Side-chain swaps in a nanobody against a UPF0102 protein

The target is UPF0102 protein EYP36_06580 from Calditrichota: MSKTAKQQLGRKGEELAAAFLTKQGHKIISRNFRHGKGELDIVSIDSQVVVVSEVKSYLAPPLGAAEFRVNKQKQKQIIQTTYAFLAEHPNLQGMDVRFDVLIVDFSTYPAQIIRHRAAFWDEEGWG

The starting nanobody, numbered sequentially rather than by an antibody scheme, is: QVQLQESGGGLVQAGGSLRLSCTYSGQTNSIILLGWFRQAPGKERETVATIPYRDGSTQYADAVKGRFTISRDNAKDTVYLEMNSLKPEDTAVYYCASLSRTSSGLLRLNWGQGTQVTVSS

Folding the sequences together gives this model.
Amino acid sequence: MSKTAKQQLGRKGEELAAAFLTKQGHKIISRNFRHGKGELDIVSIDSQVVVVSEVKSYLAPPLGAAEFRVNKQKQKQIIQTTYAFLAEHPNLQGMDVRFDVLIVDFSTYPAQIIRHRAAFWDEEGWG
Amino acid sequence: QVQLQESGGGLVQAGGSLRLSCTYSGQTNSIILLGWFRQAPGKERETVATIPYRDGSTQYADAVKGRFTISRDNAKDTVYLEMNSLKPEDTAVYYCASLSRTSSGLLRLNWGQGTQVTVSS
Repeated sequence: MSKTAKQQLGRKGEELAAAFLTKQGHKIISRNFRHGKGELDIVSIDSQVVVVSEVKSYLAPPLGAAEFRVNKQKQKQIIQTTYAFLAEHPNLQGMDVRFDVLIVDFSTYPAQIIRHRAAFWDEEGWG
Repeated sequence: QVQLQESGGGLVQAGGSLRLSCTYSGQTNSIILLGWFRQAPGKERETVATIPYRDGSTQYADAVKGRFTISRDNAKDTVYLEMNSLKPEDTAVYYCASLSRTSSGLLRLNWGQGTQVTVSS
């Protein structure tokens, strides 16, 4: 697959993830937020909860549960980037936060989206 | 819920030092992460340093590495920011923050009201 085709697949996966969240009743408030070296793929509101979603796209079925996980270094980046995001959105202060992983599986038609709610919470490594 | 109260801000000359303190109270056993953030006039609020409530690594913004130190004393329910070699660029309102687990198992960020640090040249 060419580099341009990989970029288009990733963008397509994120578009599908955002549409999925909207259909589920989320209000999308940010996409591809960057701060320093960190990125947040999708930030949305679900019934008074701020939801930060990491999107993973696959051309073949995921091999196992490990592919749904976000490693500790990435988790730390997402946490620090979420602090920066919330600082820029003081109207969200006091709201609960959830971190989800969305799998976009392009091995089927139509593509399937699998949501793992609260997928990478880890008390010792979250900071 | 966790409440946060900052103290220790003030006016200091460039090259000087200052220590900020933040006491945390309420459901403190729910705290996962503590941190210091800052906001200069007309700028976005930015991370300065974070420290886990339990075991784990501190982290610092590049602009303050080697000059600032975050620490905590959970016996005194206090997190500190030791600021050395201060520069006029460090002038900002400094906010204490916590990340906590809620009773529903979700997460919540809380902020203090902030303390002003002014570094004169």

The site spans a target helix carrying Gln80, Tyr83 and Ala87, a strand through Val97, and the region around Trp121. All structures and changes in binding here are computational predictions, not observations. Each mutant is built on and compared with the template, the best design so far.

The first mutant, Ile32→Trp in CDR1 with Leu106→Lys in CDR3, is disfavored by the calculation. In the template, Ile32 rests on the target's Trp121 and Trp126, and Leu106 on its Val49, Asp96 and Arg98. The mutant has no reliable pose, so added bulk at 32 and added charge at 106 are both only suspects.

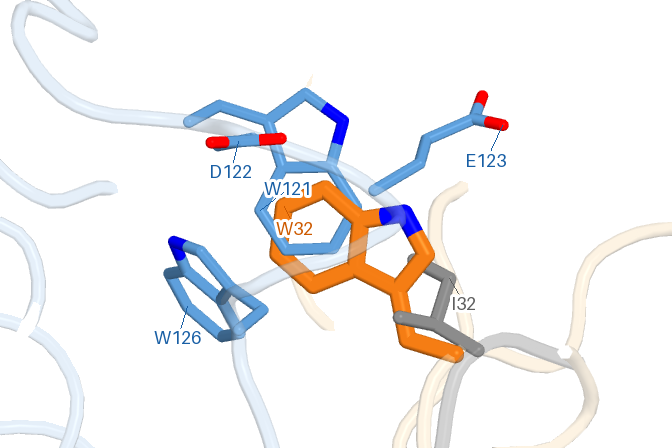
Ile32→Trp, laid onto the template's pose near target Trp121 and Trp126, with the old side chain gray, the new one orange and target residues blue. Only one of the repeated predictions is pictured each time, with dashes for its possible hydrogen bonds; the text follows the consensus of the predictions, so the two can differ.

Asp55→Arg in CDR2 with Arg108→Tyr in CDR3 is disfavored and cannot be placed with confidence. Asp55 has no steady partner, but Arg108 forms a salt bridge with the target's Asp96 and a hydrogen bond to its Gly94 backbone. Tyrosine cannot supply that charge, a plausible cost.

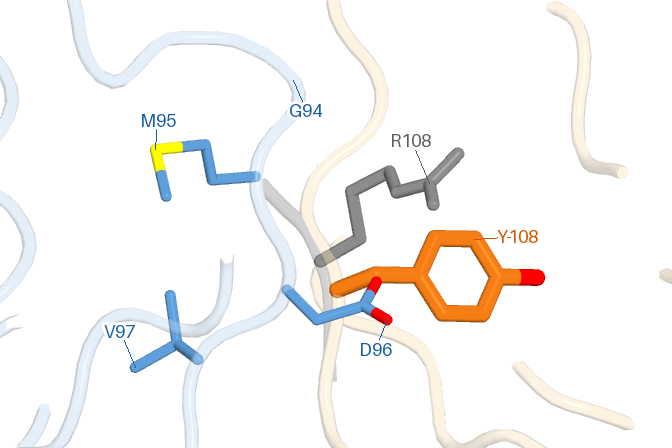
Arg108→Tyr beside target Gly94 and Asp96.

The calculation disfavors Ser98→Leu with Leu109→Tyr, both in CDR3. Ser98 only grazes the target's Tyr83, while Leu109 sits against its Tyr83 and Leu86. Two larger side chains might crowd this helix face, though the pose is too uncertain to tell.

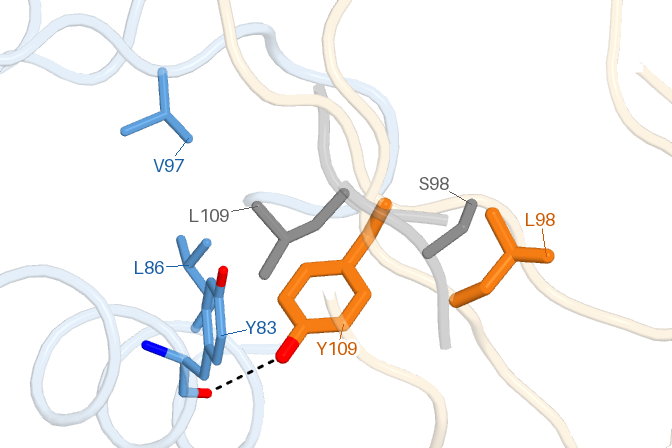
Leu109→Tyr and Ser98→Leu near target Tyr83 and Leu86.

Ile32→Arg with Arg101→Pro in CDR3 is disfavored, again without a dependable pose. Ile32 trades nonpolar contact with the target's tryptophans for a charge. Arg101 leans on the target's Trp121 and pairs with its Glu123, and proline offers neither that reach nor that charge. Either swap could be responsible.

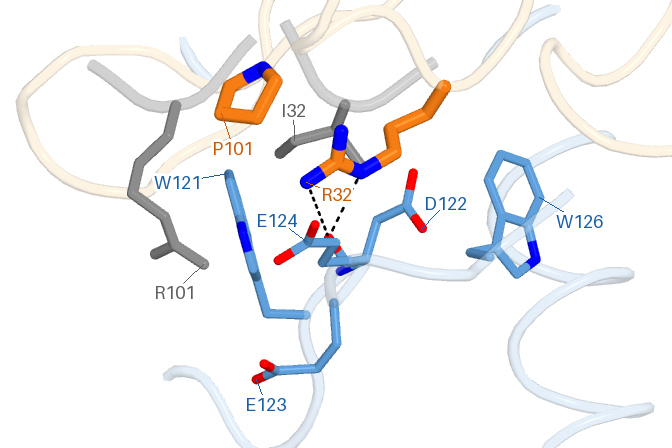
Ile32→Arg and Arg101→Pro near target Trp121, Glu123 and Trp126.

Ser103→Pro with Gly105→Arg, at the tip of CDR3, is strongly favored by the calculation. Neither original residue has a steady target contact. Arg105 now lies against the target's Trp121, an aromatic surface that suits arginine's flat, charged end. Pro103 stays off the target but may stiffen the loop.

The pose also shifts. The backbones of binder Gly35 and Trp36 gain hydrogen bonds to the target's Tyr83, while binder Phe37 leaves that ring and binder Glu44 moves away from the like-charged target Glu88. The swaps share the credit, and both enter the template.

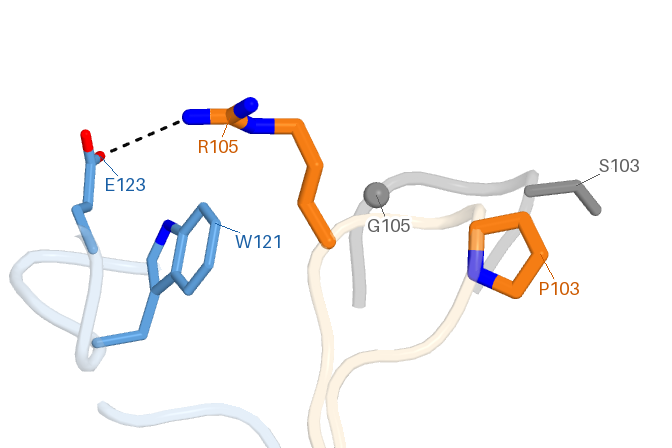
Gly105→Arg and Ser103→Pro with target Trp121 and Glu123.

The calculation favors Leu107→Val in CDR3. Both residues form a backbone-to-backbone hydrogen bond with the target's Val97 and touch its Phe99, but valine also nestles against Val97 itself. A compact, β-branched side chain suits strand geometry, which may explain the gain. Elsewhere, binder Pro52 and Asp55 reach the target's Gly127, and binder Leu99 eases off its Tyr83. Val107 is carried forward.

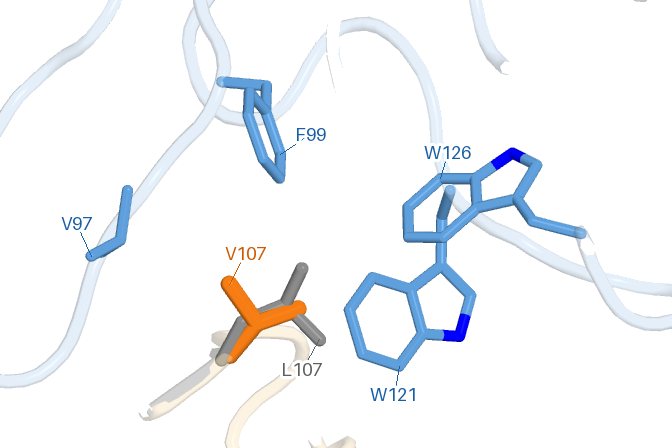
Leu107→Val among target Val97, Phe99, Trp121 and Trp126.

Gly35→Trp in CDR1 with Arg105→Tyr is strongly disfavored, and no trustworthy pose emerges. The backbone of Gly35 bonds to the target's Tyr83, an approach that a large ring could obstruct. Arg105 in this template touches the target's Trp121 and forms a salt bridge with its Glu123, which tyrosine cannot keep.

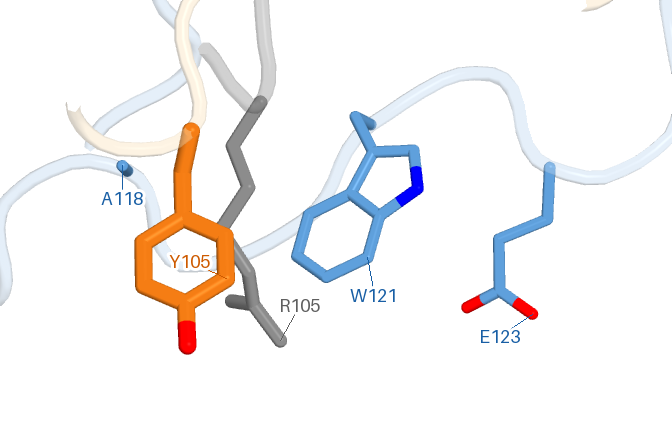
Arg105→Tyr near target Ala118, Trp121 and Glu123.

For Arg54→Asn in CDR2 with Leu106→Ile, the calculation is strongly unfavorable. Arg54 touches the target's Gly127, and Leu106 lies along its strand from Asp96 to Arg98. Shorter reach or altered branching could matter, but with no reliable pose the contacts do not explain so large a drop.

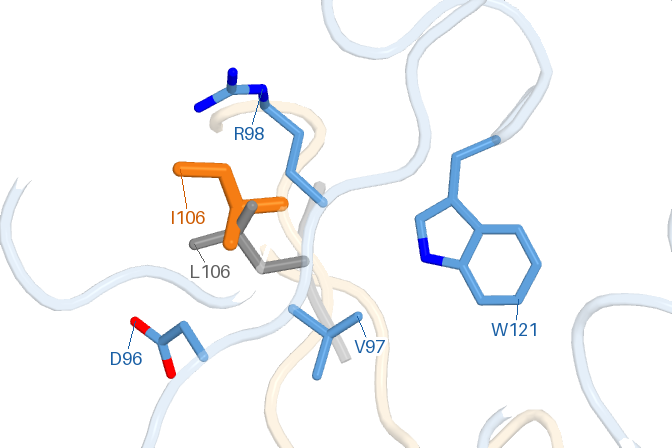
Leu106→Ile beside target Asp96, Val97 and Arg98.

Thr102→Val with Ser104→Gly, both in CDR3, is favored. Thr102 brushes the target's Asp96 and Trp121, Val102 brushes only Asp96, and position 104 has no steady contact either way. The effect therefore looks indirect, perhaps because glycine lets the loop turn more easily. Binder Arg101 gains packing and a hydrogen bond at the target's Trp126 backbone and surroundings, and Arg105 reaches its Ala118. This comes despite binder Pro52 and Asp55 leaving the target's Gly127, and Asp55 losing a salt bridge to its Lys76. Both swaps join the template.

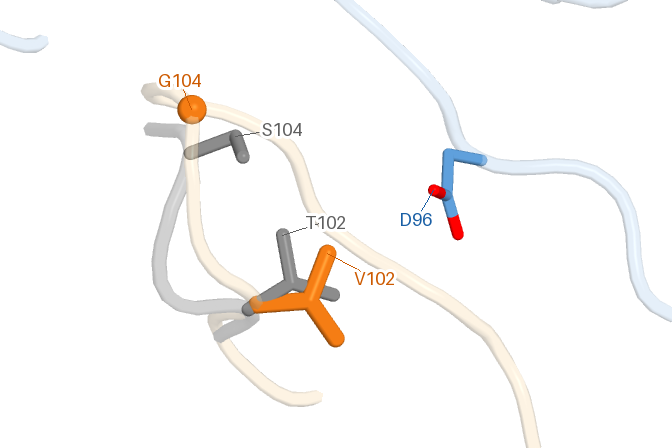
Thr102→Val and Ser104→Gly with target Asp96.

Asn29→Ser in CDR1 with Arg105→Gly is disfavored by the calculation. Position 29 makes no steady contact before or after. Arg105 covers the target's Ala118 and Trp121, whereas glycine only skims them, and binder Arg101 also lets go of the target's Trp126. Losing the arginine is the likelier cause, although it is not isolated here.

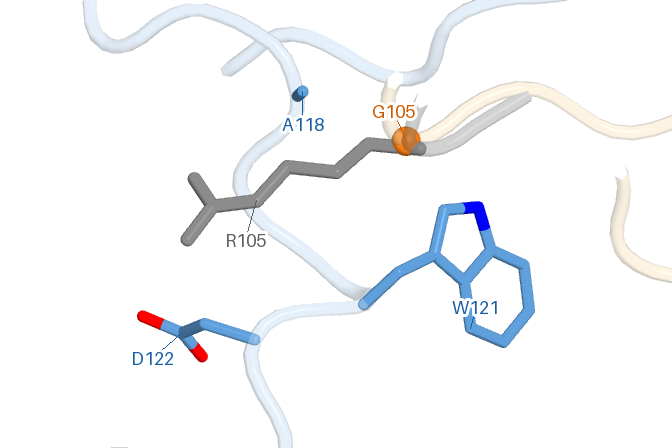
Arg105→Gly near target Ala118 and Trp121.

The calculation strongly disfavors Leu33→Ile in CDR1 with Leu99→Pro in CDR3. Leu33 rests on the target's Gln80 and Tyr83, but Ile33 holds no steady contact. Leu99 lightly touches the target's Ile79, Tyr83 and Leu86, and proline grazes only the first two. The pose shifts, and binder Gly35 and Trp36 lose their bonds to Tyr83, suggesting that one or both leucines help seat the helix.

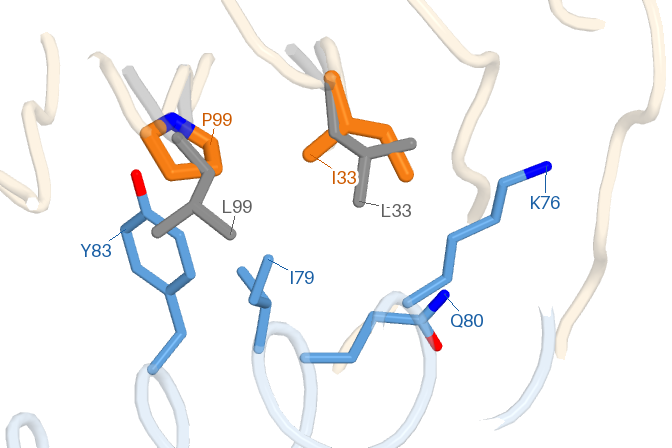
Leu33→Ile and Leu99→Pro near target Ile79, Gln80 and Tyr83, with the template laid onto the new pose.

Leu99→Gln alone is strongly disfavored and leaves the pose uncertain. Leucine's light contacts hardly account for this. One inference is that its nonpolar bulk supports CDR3 beside the target's Ile79, Tyr83 and Leu86 in a way that neither a polar amide nor proline reproduces.

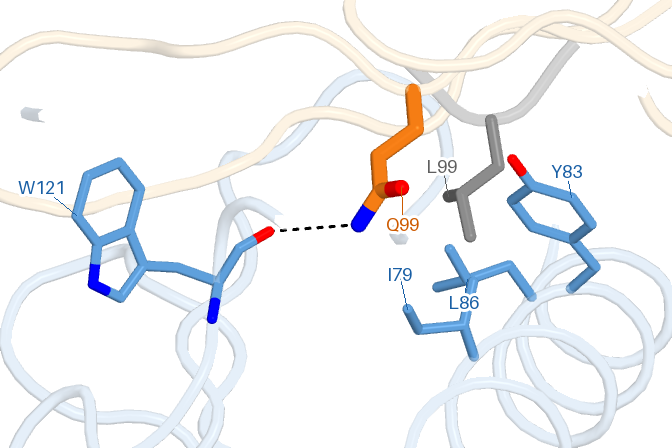
Leu99→Gln near target Ile79, Tyr83 and Leu86.

Ile32→Thr with Gly35→Trp is strongly disfavored by the calculation. Ile32 sits against the target's Ile79 and Trp126, but in a shifted pose the smaller, more polar threonine meets its Asp122 and Gly125 instead. Trp35 lands on the target's Ala87, and the bonds from binder positions 35 and 36 to Tyr83 disappear. New hydrogen bonds from binder Arg101 and Arg105 to the target's backbone apparently do not compensate.

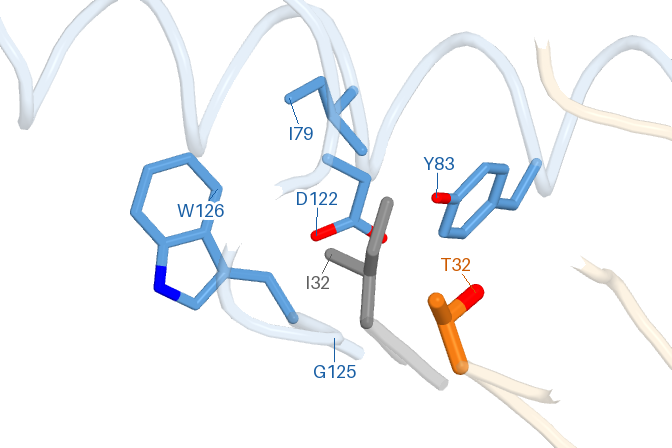
Ile32→Thr with target Ile79, Asp122, Gly125 and Trp126.

The calculation strongly disfavors Gly35→Phe on its own and gives it no dependable placement. As with both Trp35 mutants, a ring occupies a position where the template's backbone bonds to the target's Tyr83. Glycine probably works here by leaving room for that tyrosine.

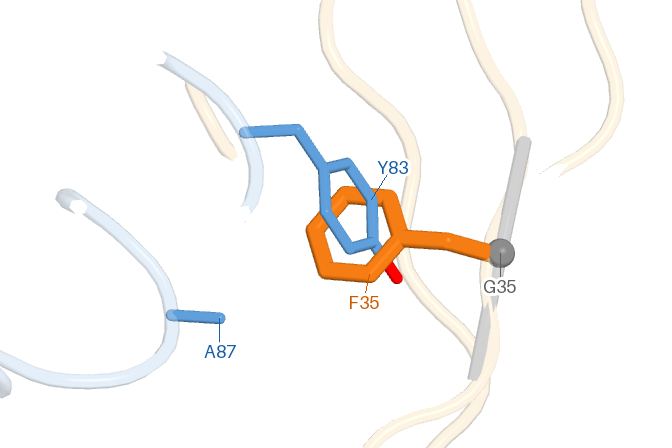
Gly35→Phe, laid onto the template's pose near target Tyr83 and Ala87.

Arg105→Lys is strongly disfavored. Lysine keeps the charge and still touches the target's Ala118 and Trp121, so the local contacts do not explain the result. Farther away, binder Gly35 and Trp36 lose their bonds to the target's Tyr83, which binder Phe37 and Leu99 now touch. Arginine's broad guanidinium group may steady the whole pose in a way that lysine, tyrosine and glycine cannot.

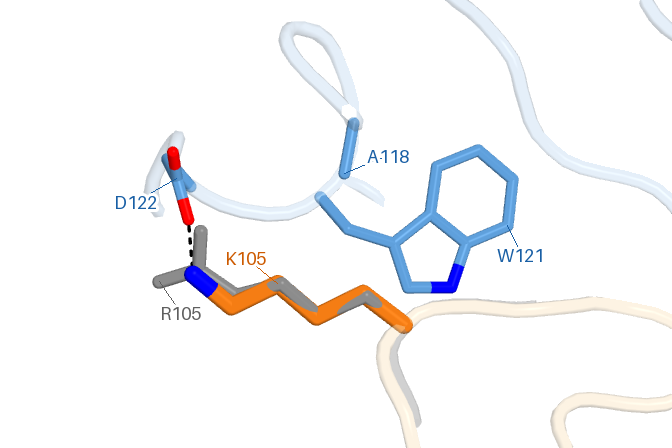
Arg105→Lys beside target Ala118 and Trp121.

The best design carries Thr102→Val, Ser103→Pro, Ser104→Gly, Gly105→Arg and Leu107→Val. It has a confidently modelled interface and is strongly favored over the start: QVQLQESGGGLVQAGGSLRLSCTYSGQTNSIILLGWFRQAPGKERETVATIPYRDGSTQYADAVKGRFTISRDNAKDTVYLEMNSLKPEDTAVYYCASLSRVPGRLVRLNWGQGTQVTVSS

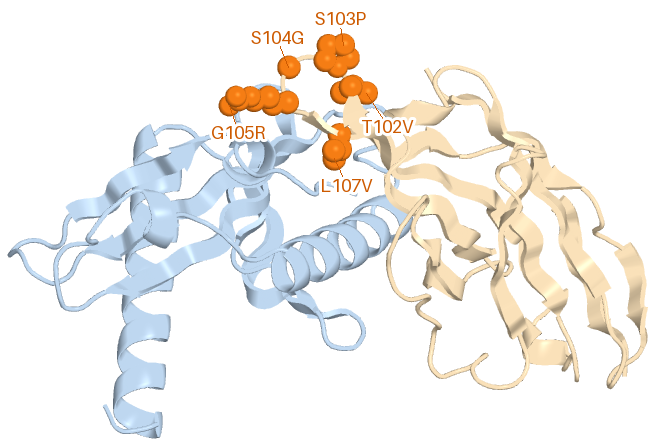
The final complex, with the target pale blue, the binder pale orange and side chains that differ from the start as orange spheres.

Against this target, the predictions favor a binder that surrounds Tyr83 while leaving it room. That means glycine at binder position 35, with backbone hydrogen bonds there and at 36, and leucines nearby at 33, 99 and 109. Along the target's Val97 strand, they favor a compact valine at 107, flanked by Leu106 and by Arg108, which pairs with the target's Asp96. At the target's Trp121 and Trp126, they favor arginines at 101 and 105, with Val102, Pro103 and Gly104 between them and nonpolar Ile32 alongside.

The clearest swaps to avoid, each tested alone, are Gly35→Phe, Leu99→Gln and Arg105→Lys. The case for keeping binder positions 32, 33, 101, 106, 108 and 109 is less certain, since it rests on modelled contacts and paired swaps.